Swapping residues in a minibinder for a tubulin/FtsZ GTPase domain

The target is a Tubulin/FtsZ GTPase domain-containing protein from Cyanophyceae.

Target sequence: MIPTILVGLGGTGAEVLLRVRQLTEANYGDLKRFPILSFLWIDTDKNYRVNQSAARSLLQDHEQLWATVKSHQGRDMLADMHHYPWVESWFPKTLAQDINTLETGAGQIRTYGRLAFFCHYLKIREKFNAAHNQIKGHEDFMLDEHGIRVLSHAVNVFVVSSLSGGTGSGMIIDMAYCMRHWLQERESPVLTAITSLPNAFTSSEASDRS

Starting minibinder, the first baseline: MKLDIYKIDDNNTYRVEYSDGDDSFVAEAKEKDKGYVEVKIKGKSKEISKSEFIGIVIAALILSQIFIKPLEITTD

This is the structural model for those sequences.
């Protein structure tokens, strides 16, 4: 088996993470016996009432990140990117040239999600690195407990979102790019992005296979 | 791995077909009210939200890539 990080963006991402946890427990046993699975839920809506969804109640604080941004805060950050060298050092120049589209107002949900990613980059990286560290070093446990051999130099990453939502549609490309970048020096990453379209029963195949 | 979702009638009934090696499932989902669907798996049916059903399908897809063991999905 390959150690796996599950990243959910927005409400669709939370729903998928919940179902992975539930189906794993129903079919394979207690999640505590599968330390090679880690979970990270990222959402941007500070006004979203923390619903009592099972995903919220099943995820621990270190598995959650609220990447909320006030519109003026994000605009100020982009106008003065030289004071944010960690954004400037990896931010693609073509996206920097498109910064003007970020000023079209609150009606551009995708623009908000991208801005939230940049504003919270260091926190997102920290949470992702913690989720990555959590799944490493369990080879002996998995063999002893389940009779399963683990590939110690590989990591599998699933990132899930909806294309109709603000958080997922705005973050998923940037998140996928950065996670590949953060892993490439230590690991042989396999990254799969899964998105749903704004339709009743839309499915998507993996959009990025390494 | 193959995941197909397609409309099978004019009443917004959808068929979901998944296969990946030895793992497979077939489900039918019918839209009832906005945001809810009736899902039929292995002859059993239950009404759930669209987001819940999409979550189940995507979660089943992910788990089939992680685990070699057969996956069972029910409406319960």
């Amino acid at each position: 088996m390959i150690p796996t990080i599950l990243v959910g963006l927005g409400g669709t991402g939370a729903e998928v993470l919940l179902r992975v946890r539930q189906l794993t427990e129903a079919n394979y046993g207690d999640l505590k016996r599968f330390p090679i699975l880690s979970f990270l839920w990222i959402d941007t809506d500070k006004n979203y009432r923390v619903n009592q969804s099972a995903a919220r109640s099943l995820l621990q604080d270190h598995e959650q990140l609220w990447a909320t941004v006030k519109s003026h805060q994000g605009r100020d950050m982009l106008a003065d990117m030289h004071h944010y060298p960690w954004v400037e050092s990896w931010f693609p120049k073509t996206l920097a040239q498109d910064i003007n589209t970020l000023e079209t107002g609150a009606g551009q949900i995708r623009t908000y999600g991208r801005l939230a990613f940049f504003c919270h980059y260091l926190k997102i990286r920290e949470k992702f690195n913690a989720a990555h560290n959590q799944i490493k070093g369990h080879e002996d446990f998995m063999l002893d407990e389940h009779g399963i051999r683990v590939l110690s130099h590989a990591v599998n990453v699933f990132v899930v979102s909806s294309l109709s939502g603000g958080t997922g549609s705005g973050m998923i490309i940037d998140m996928a790019y950065c996670m590949r970048h953060w892993l490439q020096e230590r690991e042989s990453p396999v990254l799969t992005a899964i998105t749903s379209l704004p339709n009743a029963f839309t499915s998507s195949e993996a959009s990025d296979r390494s | 791995m193959k995941l197909d979702i397609y409309k099978i009638d004019d009443n917004n009934t959808y068929r979901v077909e998944y296969s990946d090696g030895d793992d497979s499932f077939v489900a039918e989902a019918k839209e009832k009210d906005k945001g809810y669907v009736e899902v039929k798996i292995k002859g059993k049916s239950k009404e759930i939200s669209k987001s819940e059903f999409i979550g189940i399908v995507i979660a089943a897809l992910i788990l089939s890539q992680i685990f070699i063991k057969p996956l069972e999905i029910t409406t319960d």

Every structure and outcome here is a model's prediction, and none has been measured.

Round 1. Would L to E at position 61, with I to F at position 66, be a gain or a loss for binding?

Prediction: A loss, with no reliable binding pose. In the baseline, binder L61 grazes target I194, and binder I66 packs against target T4, L37 and F158. A charge or a bulky ring may fit poorly on this largely nonpolar surface, though either swap could be responsible.

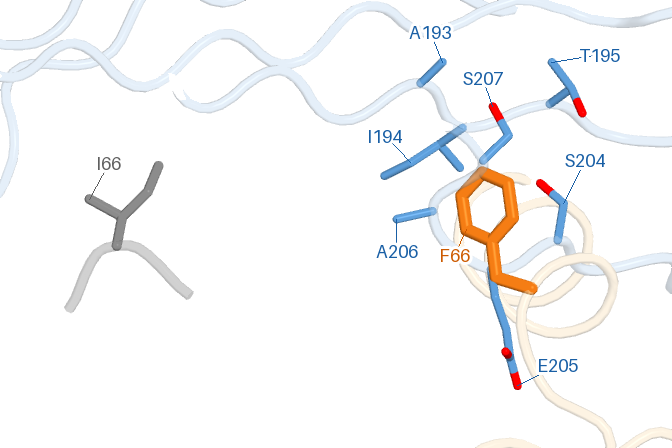
I to F at position 66, overlaid on the earlier pose near target I194 and S204 to S207, with the old side chain gray, the new one orange and target residues blue. Throughout, dashed lines are the polar contacts of just the one model drawn; the description keeps to bonds found in a majority of the models.

Round 2. How would you rate E to G at position 52, with L to Q at position 71?

Prediction: Harmful, most likely, and the model cannot place the binder with confidence. Binder E52 forms a salt bridge with target R19, while binder L71 rests on target N27 and Y28. Glycine cannot make that bridge and tends to destabilize helices, and glutamine offers less nonpolar surface than leucine.

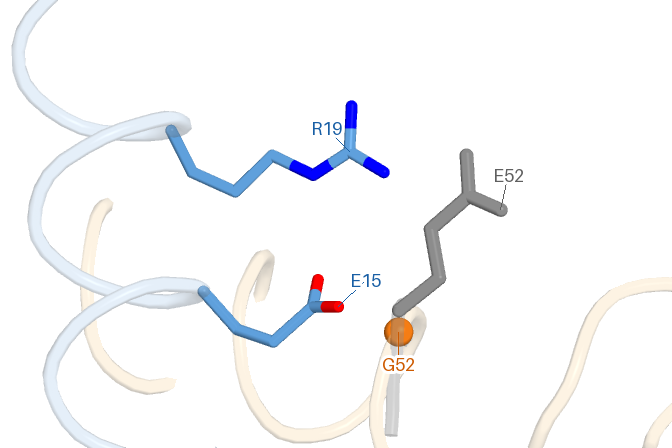
E to G at position 52, with target E15 and R19.

Round 3. With L to V at position 61 and T to V at position 75, is the binder tighter or looser than the baseline?

Prediction: Tighter. Neither valine holds a steady contact with the target. The light touch of binder L61 on target I194 disappears, as does the packing of binder Y14 on target F201, so the contacts do not explain the gain. This variant becomes the baseline.

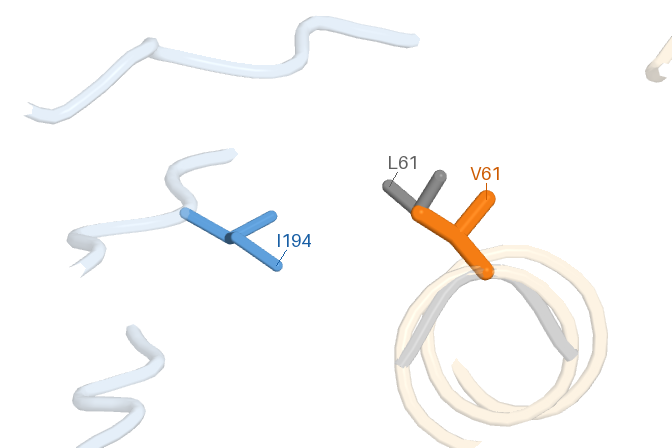
L to V at position 61, with target I194.

Round 4. Does binding survive Y to F at position 18, with E to K at position 72, intact?

Prediction: Yes, about unchanged. Binder position 18 has no steady target contact either way, and binder Y14 regains target F201. Binder position 72 hydrogen-bonds to target N27 through its backbone, which probably explains why reversing its charge is tolerated. Neither swap is kept.

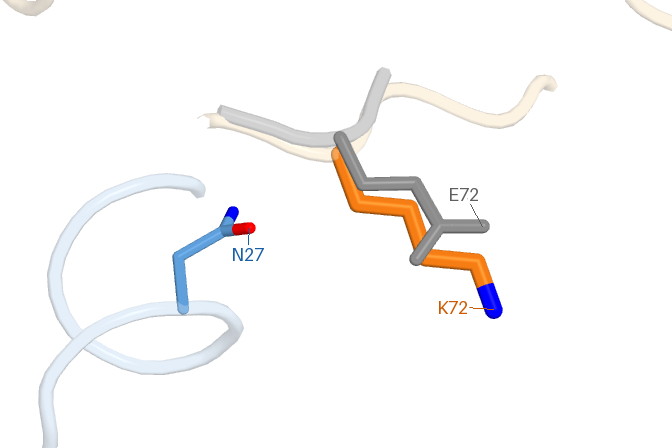
E to K at position 72, with target N27.

Round 5. Is A to L at position 60, with I to M at position 66, expected to increase affinity?

Prediction: No; a large decrease is expected, and no dependable pose emerges. Binder A60 only brushes target L23, and leucine may crowd that spot. Flexible methionine may also fill the space by target T4, L37 and F158 less well than the binder's branched I66.

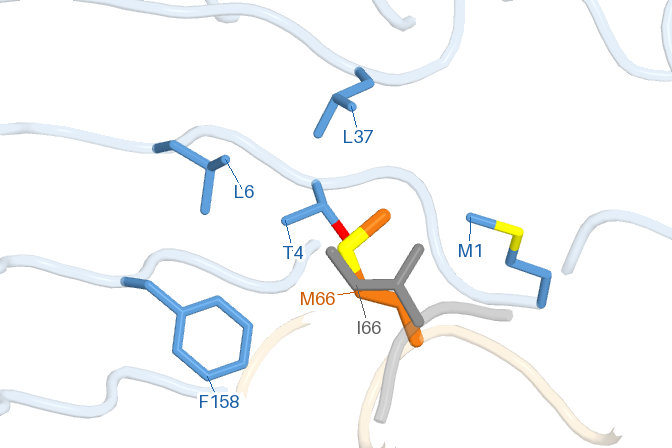
I to M at position 66, with target M1, T4, L6, L37 and F158.

Round 6. Would L to K at position 3, with E to W at position 72, be a gain or a loss?

Prediction: A loss, with the pose left uncertain. Binder L3 lightly touches target S203, and binder E72 makes the backbone bond to target N27. Position 72 has already accepted lysine, so the trouble may be tryptophan's bulk or the new charge on the binder's first strand.

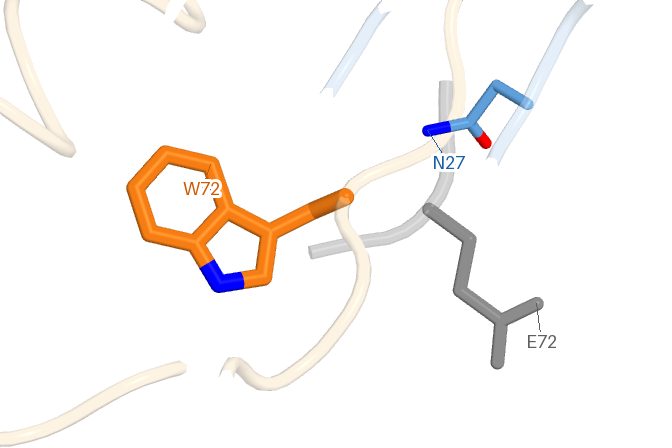
E to W at position 72, with target N27.

Round 7. How would you rate I to M at position 48, with F to A at position 53?

Prediction: Beneficial, most likely, and by a wide margin. Binder F53 packs on target F201 beforehand, but neither A53 nor loop position 48 has a steady target contact. The pose shifts: binder M1 and L3 reach target L23, and binder Y18 hydrogen-bonds to target R19. In exchange, binder I66 leaves target F158, binder F67 leaves target L37, and binder K69 loses its backbone bond to target Y28.

Removing the ring may let the binder settle differently around F201, although the two swaps are not tested separately. Both enter the baseline.

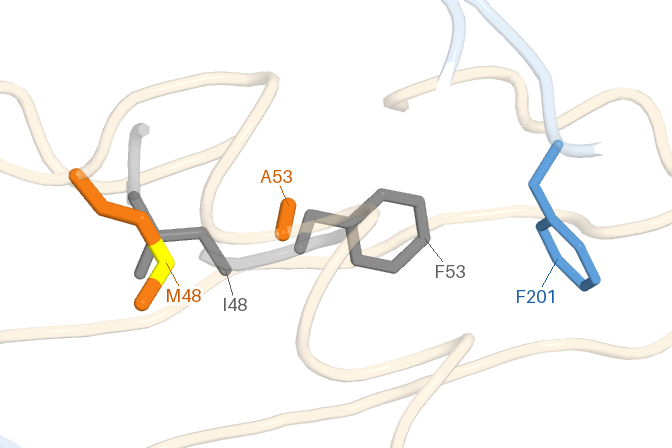
F to A at position 53 and I to M at position 48, with target F201.

Round 8. With D to E at position 4 and E to K at position 47, is the binder tighter or looser?

Prediction: Much looser. Neither position steadily touches the target before or after, so direct contacts offer no explanation. Elsewhere, binder Y18 loses its bond to target R19, and binder I66 trades target L37 for target M1 and F158.

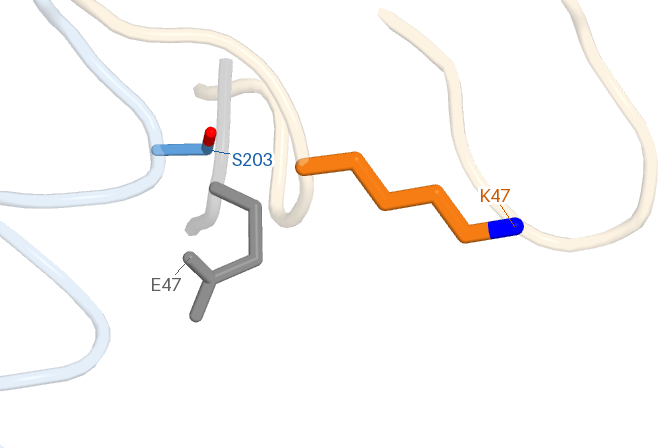
E to K at position 47 near target S203, with the old binder overlaid on the new pose.

Round 9. Does binding survive V to N at position 39, with I to A at position 56, intact?

Prediction: No, it weakens sharply, and no trustworthy pose remains. Binder V39 sits in a strand, making a backbone hydrogen bond with target N199 and packing on target F201. Binder I56, in the helix, lies against target R19. Asparagine suits strands less well than valine and alanine has little reach, so both contacts may suffer.

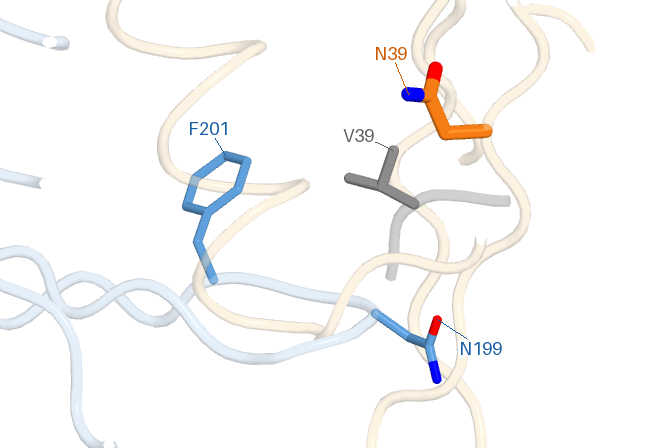
V to N at position 39, overlaid on the earlier pose, with target N199 and F201.

Round 10. Is E to S at position 52, with I to V at position 62, expected to increase affinity?

Prediction: No; a large decrease is expected. Binder position 52 exchanges its salt bridge with target R19 for a hydrogen bond to target E15. Binder I62 packs on target V20, F158 and I194, whereas the shorter valine keeps only F158, suggesting an underfilled pocket. The pose moves, separating binder Y36 from target T202, and binder V39 and I54 from target N199.

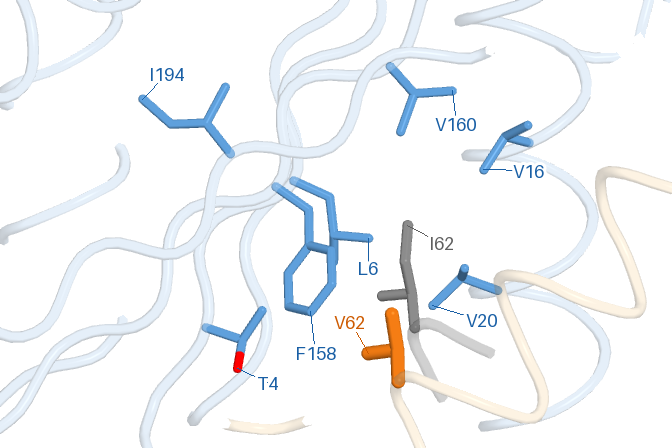
I to V at position 62, with target residues including V20, F158 and I194.

Round 11. Would I to N at position 56, with Q to T at position 65, be a gain or a loss?

Prediction: A large loss. Binder N56 still packs on target R19 and adds a hydrogen bond to it, while binder T65 keeps glutamine's contact with target F158. Yet the pose shifts, and binder Y18, G35 and Y36 lose their contacts with target R19, S203 and A200, respectively. Both new residues are relatively poor helix formers, which may outweigh the added bond.

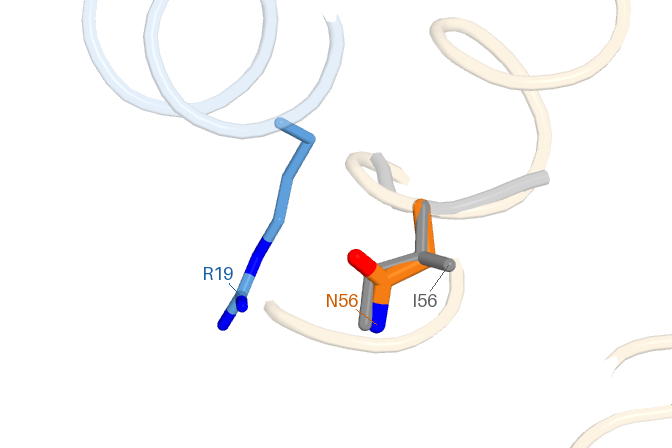
I to N at position 56, with target R19.

Round 12. How would you rate I to S at position 62, with D to Y at position 76?

Prediction: Very harmful, most likely, with no convincing pose. Binder D76, at the chain's end, has no steady target contact. That makes position 62 the likelier cause, since small, polar serine is a poor substitute for isoleucine among target V20, F158 and I194.

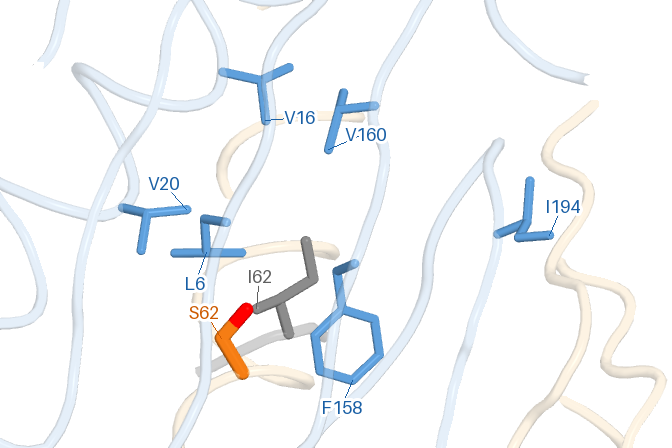
I to S at position 62, with target residues including V20, F158 and I194.

Round 13. With A to S at position 60 and V to A at position 61, is the binder tighter or looser?

Prediction: Much looser. Binder S60 grazes target L23 just as alanine does, while binder position 61 loses a faint contact with target F201. The binder shifts, gaining helix packing on target L6, F158 and V160 but losing the contacts of its Y18, G35 and Y36 with target R19, S203 and A200. The small local changes do not readily explain this, though these residues may help position the helix.

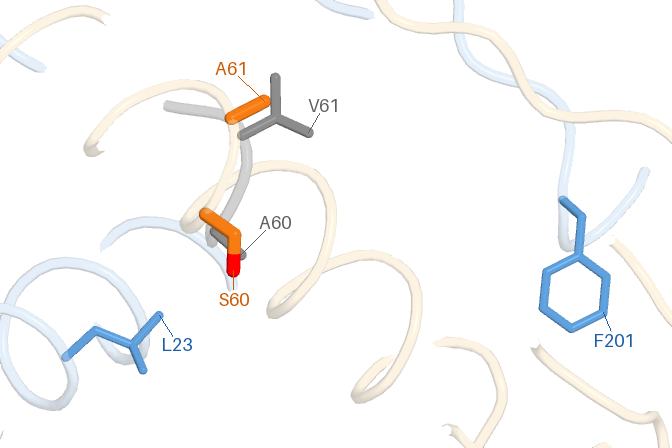
A to S at position 60 and V to A at position 61, with target L23 and F201.

Round 14. Does binding survive M to L at position 1, with I to Q at position 58, intact?

Prediction: No, it weakens greatly. Binder I58 packs on target V16, I194, S196 and F201, but glutamine retains only V16 and I194, and its amide probably suits these nonpolar neighbours poorly. In the altered pose, binder positions 1 and 3 both leave target L23, and binder Y18 and G35 lose their hydrogen bonds to target R19 and S203.

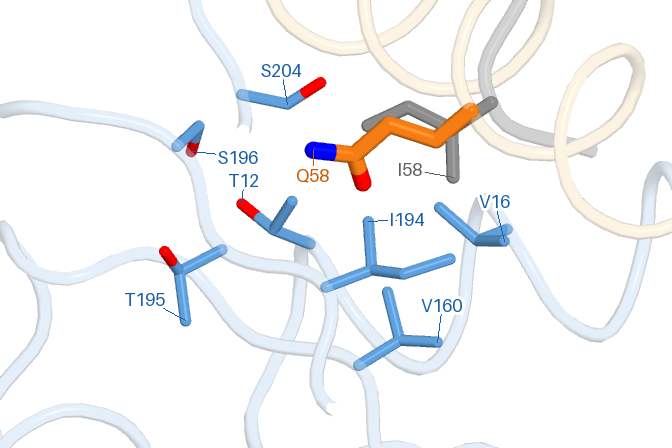
I to Q at position 58, with target residues including V16, I194 and S196.

Round 15. Is I to K at position 62, with I to T at position 73, expected to increase affinity?

Prediction: No; a large decrease is expected, and the model finds no pose it trusts. Binder I73 only skims target N27. Lysine at binder position 62 would bring a charge among target V20, F158 and I194, which is probably the costlier change.

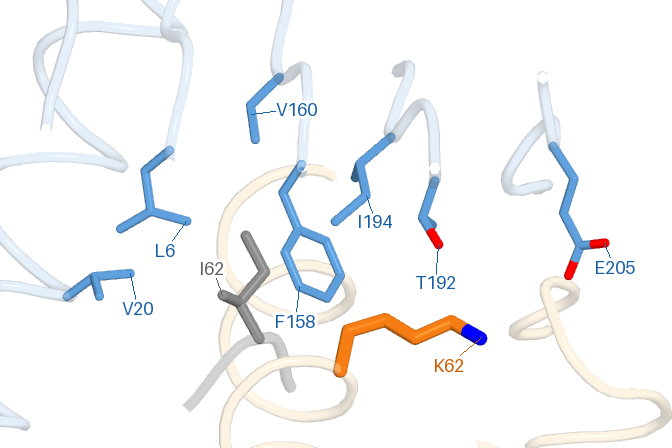
I to K at position 62, with target residues including V20, F158 and I194.

Round 16. Would G to K at position 43, with I to G at position 68, be a gain or a loss?

Prediction: A gain. Neither position has a steady target contact before or after, so the contacts leave this unexplained. The binder's own fold may benefit, since lysine suits a strand better than glycine, and glycine can ease the turn after a helix. Both swaps join the baseline.

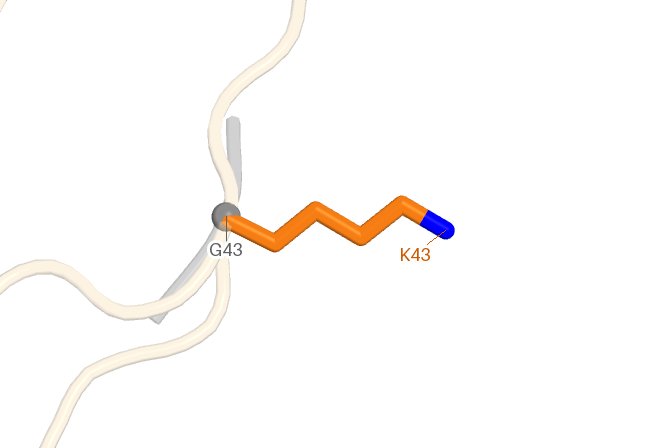
G to K at position 43, with no target residue close enough to draw.

Round 17. How would you rate K to R at position 50, with A to I at position 59?

Prediction: Very harmful, most likely, and the pose becomes unreliable. Binder K50 has only a glancing contact with target N199, and arginine preserves its charge. Binder A59 sits against target R19 and V20, where isoleucine may be too large to let the helices meet.

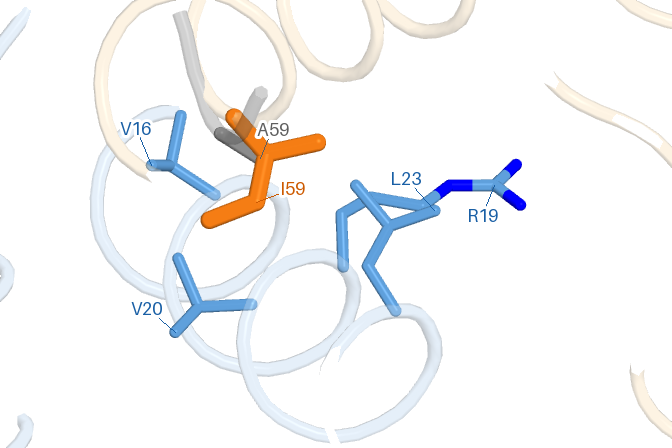
A to I at position 59, overlaid on the earlier pose, with target V16, R19, V20 and L23.

Round 18. With V to A at position 37 and I to E at position 58, is the binder tighter or looser?

Prediction: Much looser. Binder V37 packs on target F201 and shares a backbone hydrogen bond with it, while alanine merely brushes target T195. Binder E58, like glutamine earlier, keeps target V16 and I194 but loses S196 and F201. The pose changes, and binder Y18, G35 and Y36 again lose their partners. Weaker strand pairing and a charge on a nonpolar patch may both contribute.

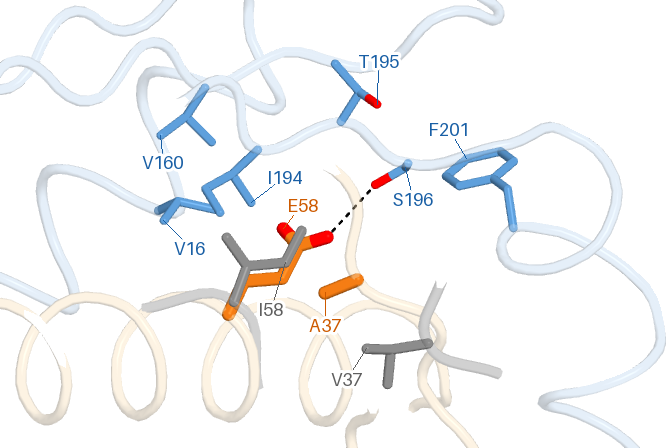
I to E at position 58 and V to A at position 37, with target residues including V16, I194, T195 and F201.

The best design is the baseline from round 16, predicted to bind far better than the start and with a confidently modelled interface. It carries G to K at position 43, I to M at 48, F to A at 53, L to V at 61, I to G at 68 and T to V at 75.

Final sequence: MKLDIYKIDDNNTYRVEYSDGDDSFVAEAKEKDKGYVEVKIKKKSKEMSKSEAIGIVIAAVILSQIFGKPLEITVD

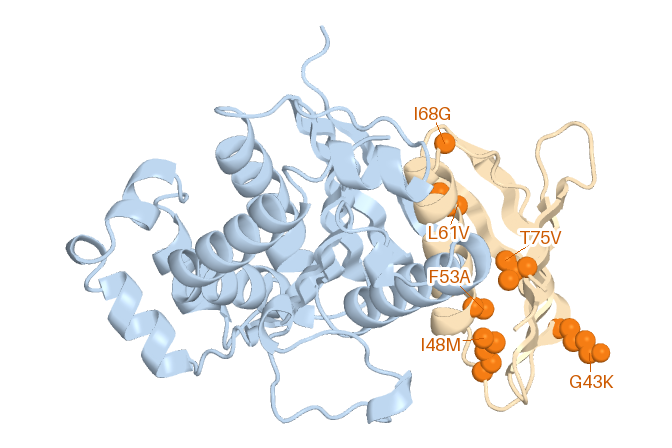
The final complex, with the target pale blue, the binder pale orange and side chains that differ from the start as orange spheres.

The predictions favor a binder that lays a nonpolar helix face on this target and pairs a strand beside it, though paired swaps leave each residue's share uncertain. On the helix, they favor isoleucine at binder positions 58 and 62, covering target V16, V20, F158, I194 and F201. Binder L63, I66 and F67 extend that face over target T4, L6, L23, T24, Y28, F34 and L37. Small alanines suit binder positions 59 and 60, and the best design has alanine at 53 and valine at 61.

On the strand side, the predictions favor backbone bonds from binder G35, V37 and V39 to target S203, F201 and N199, with both valines packing on F201. Target R19 is best met by acidic E52, nonpolar I56 and hydrogen-bonding Y18 from the binder, while binder M1 and L3 cover target L23.

The modelled losses argue against polar or charged side chains at binder position 58 or 62, a shorter one at 62, extra bulk at 59 or 60, and giving up the acid at 52 or the valines at 37 and 39. They also warn against treating positions without target contacts as free to change.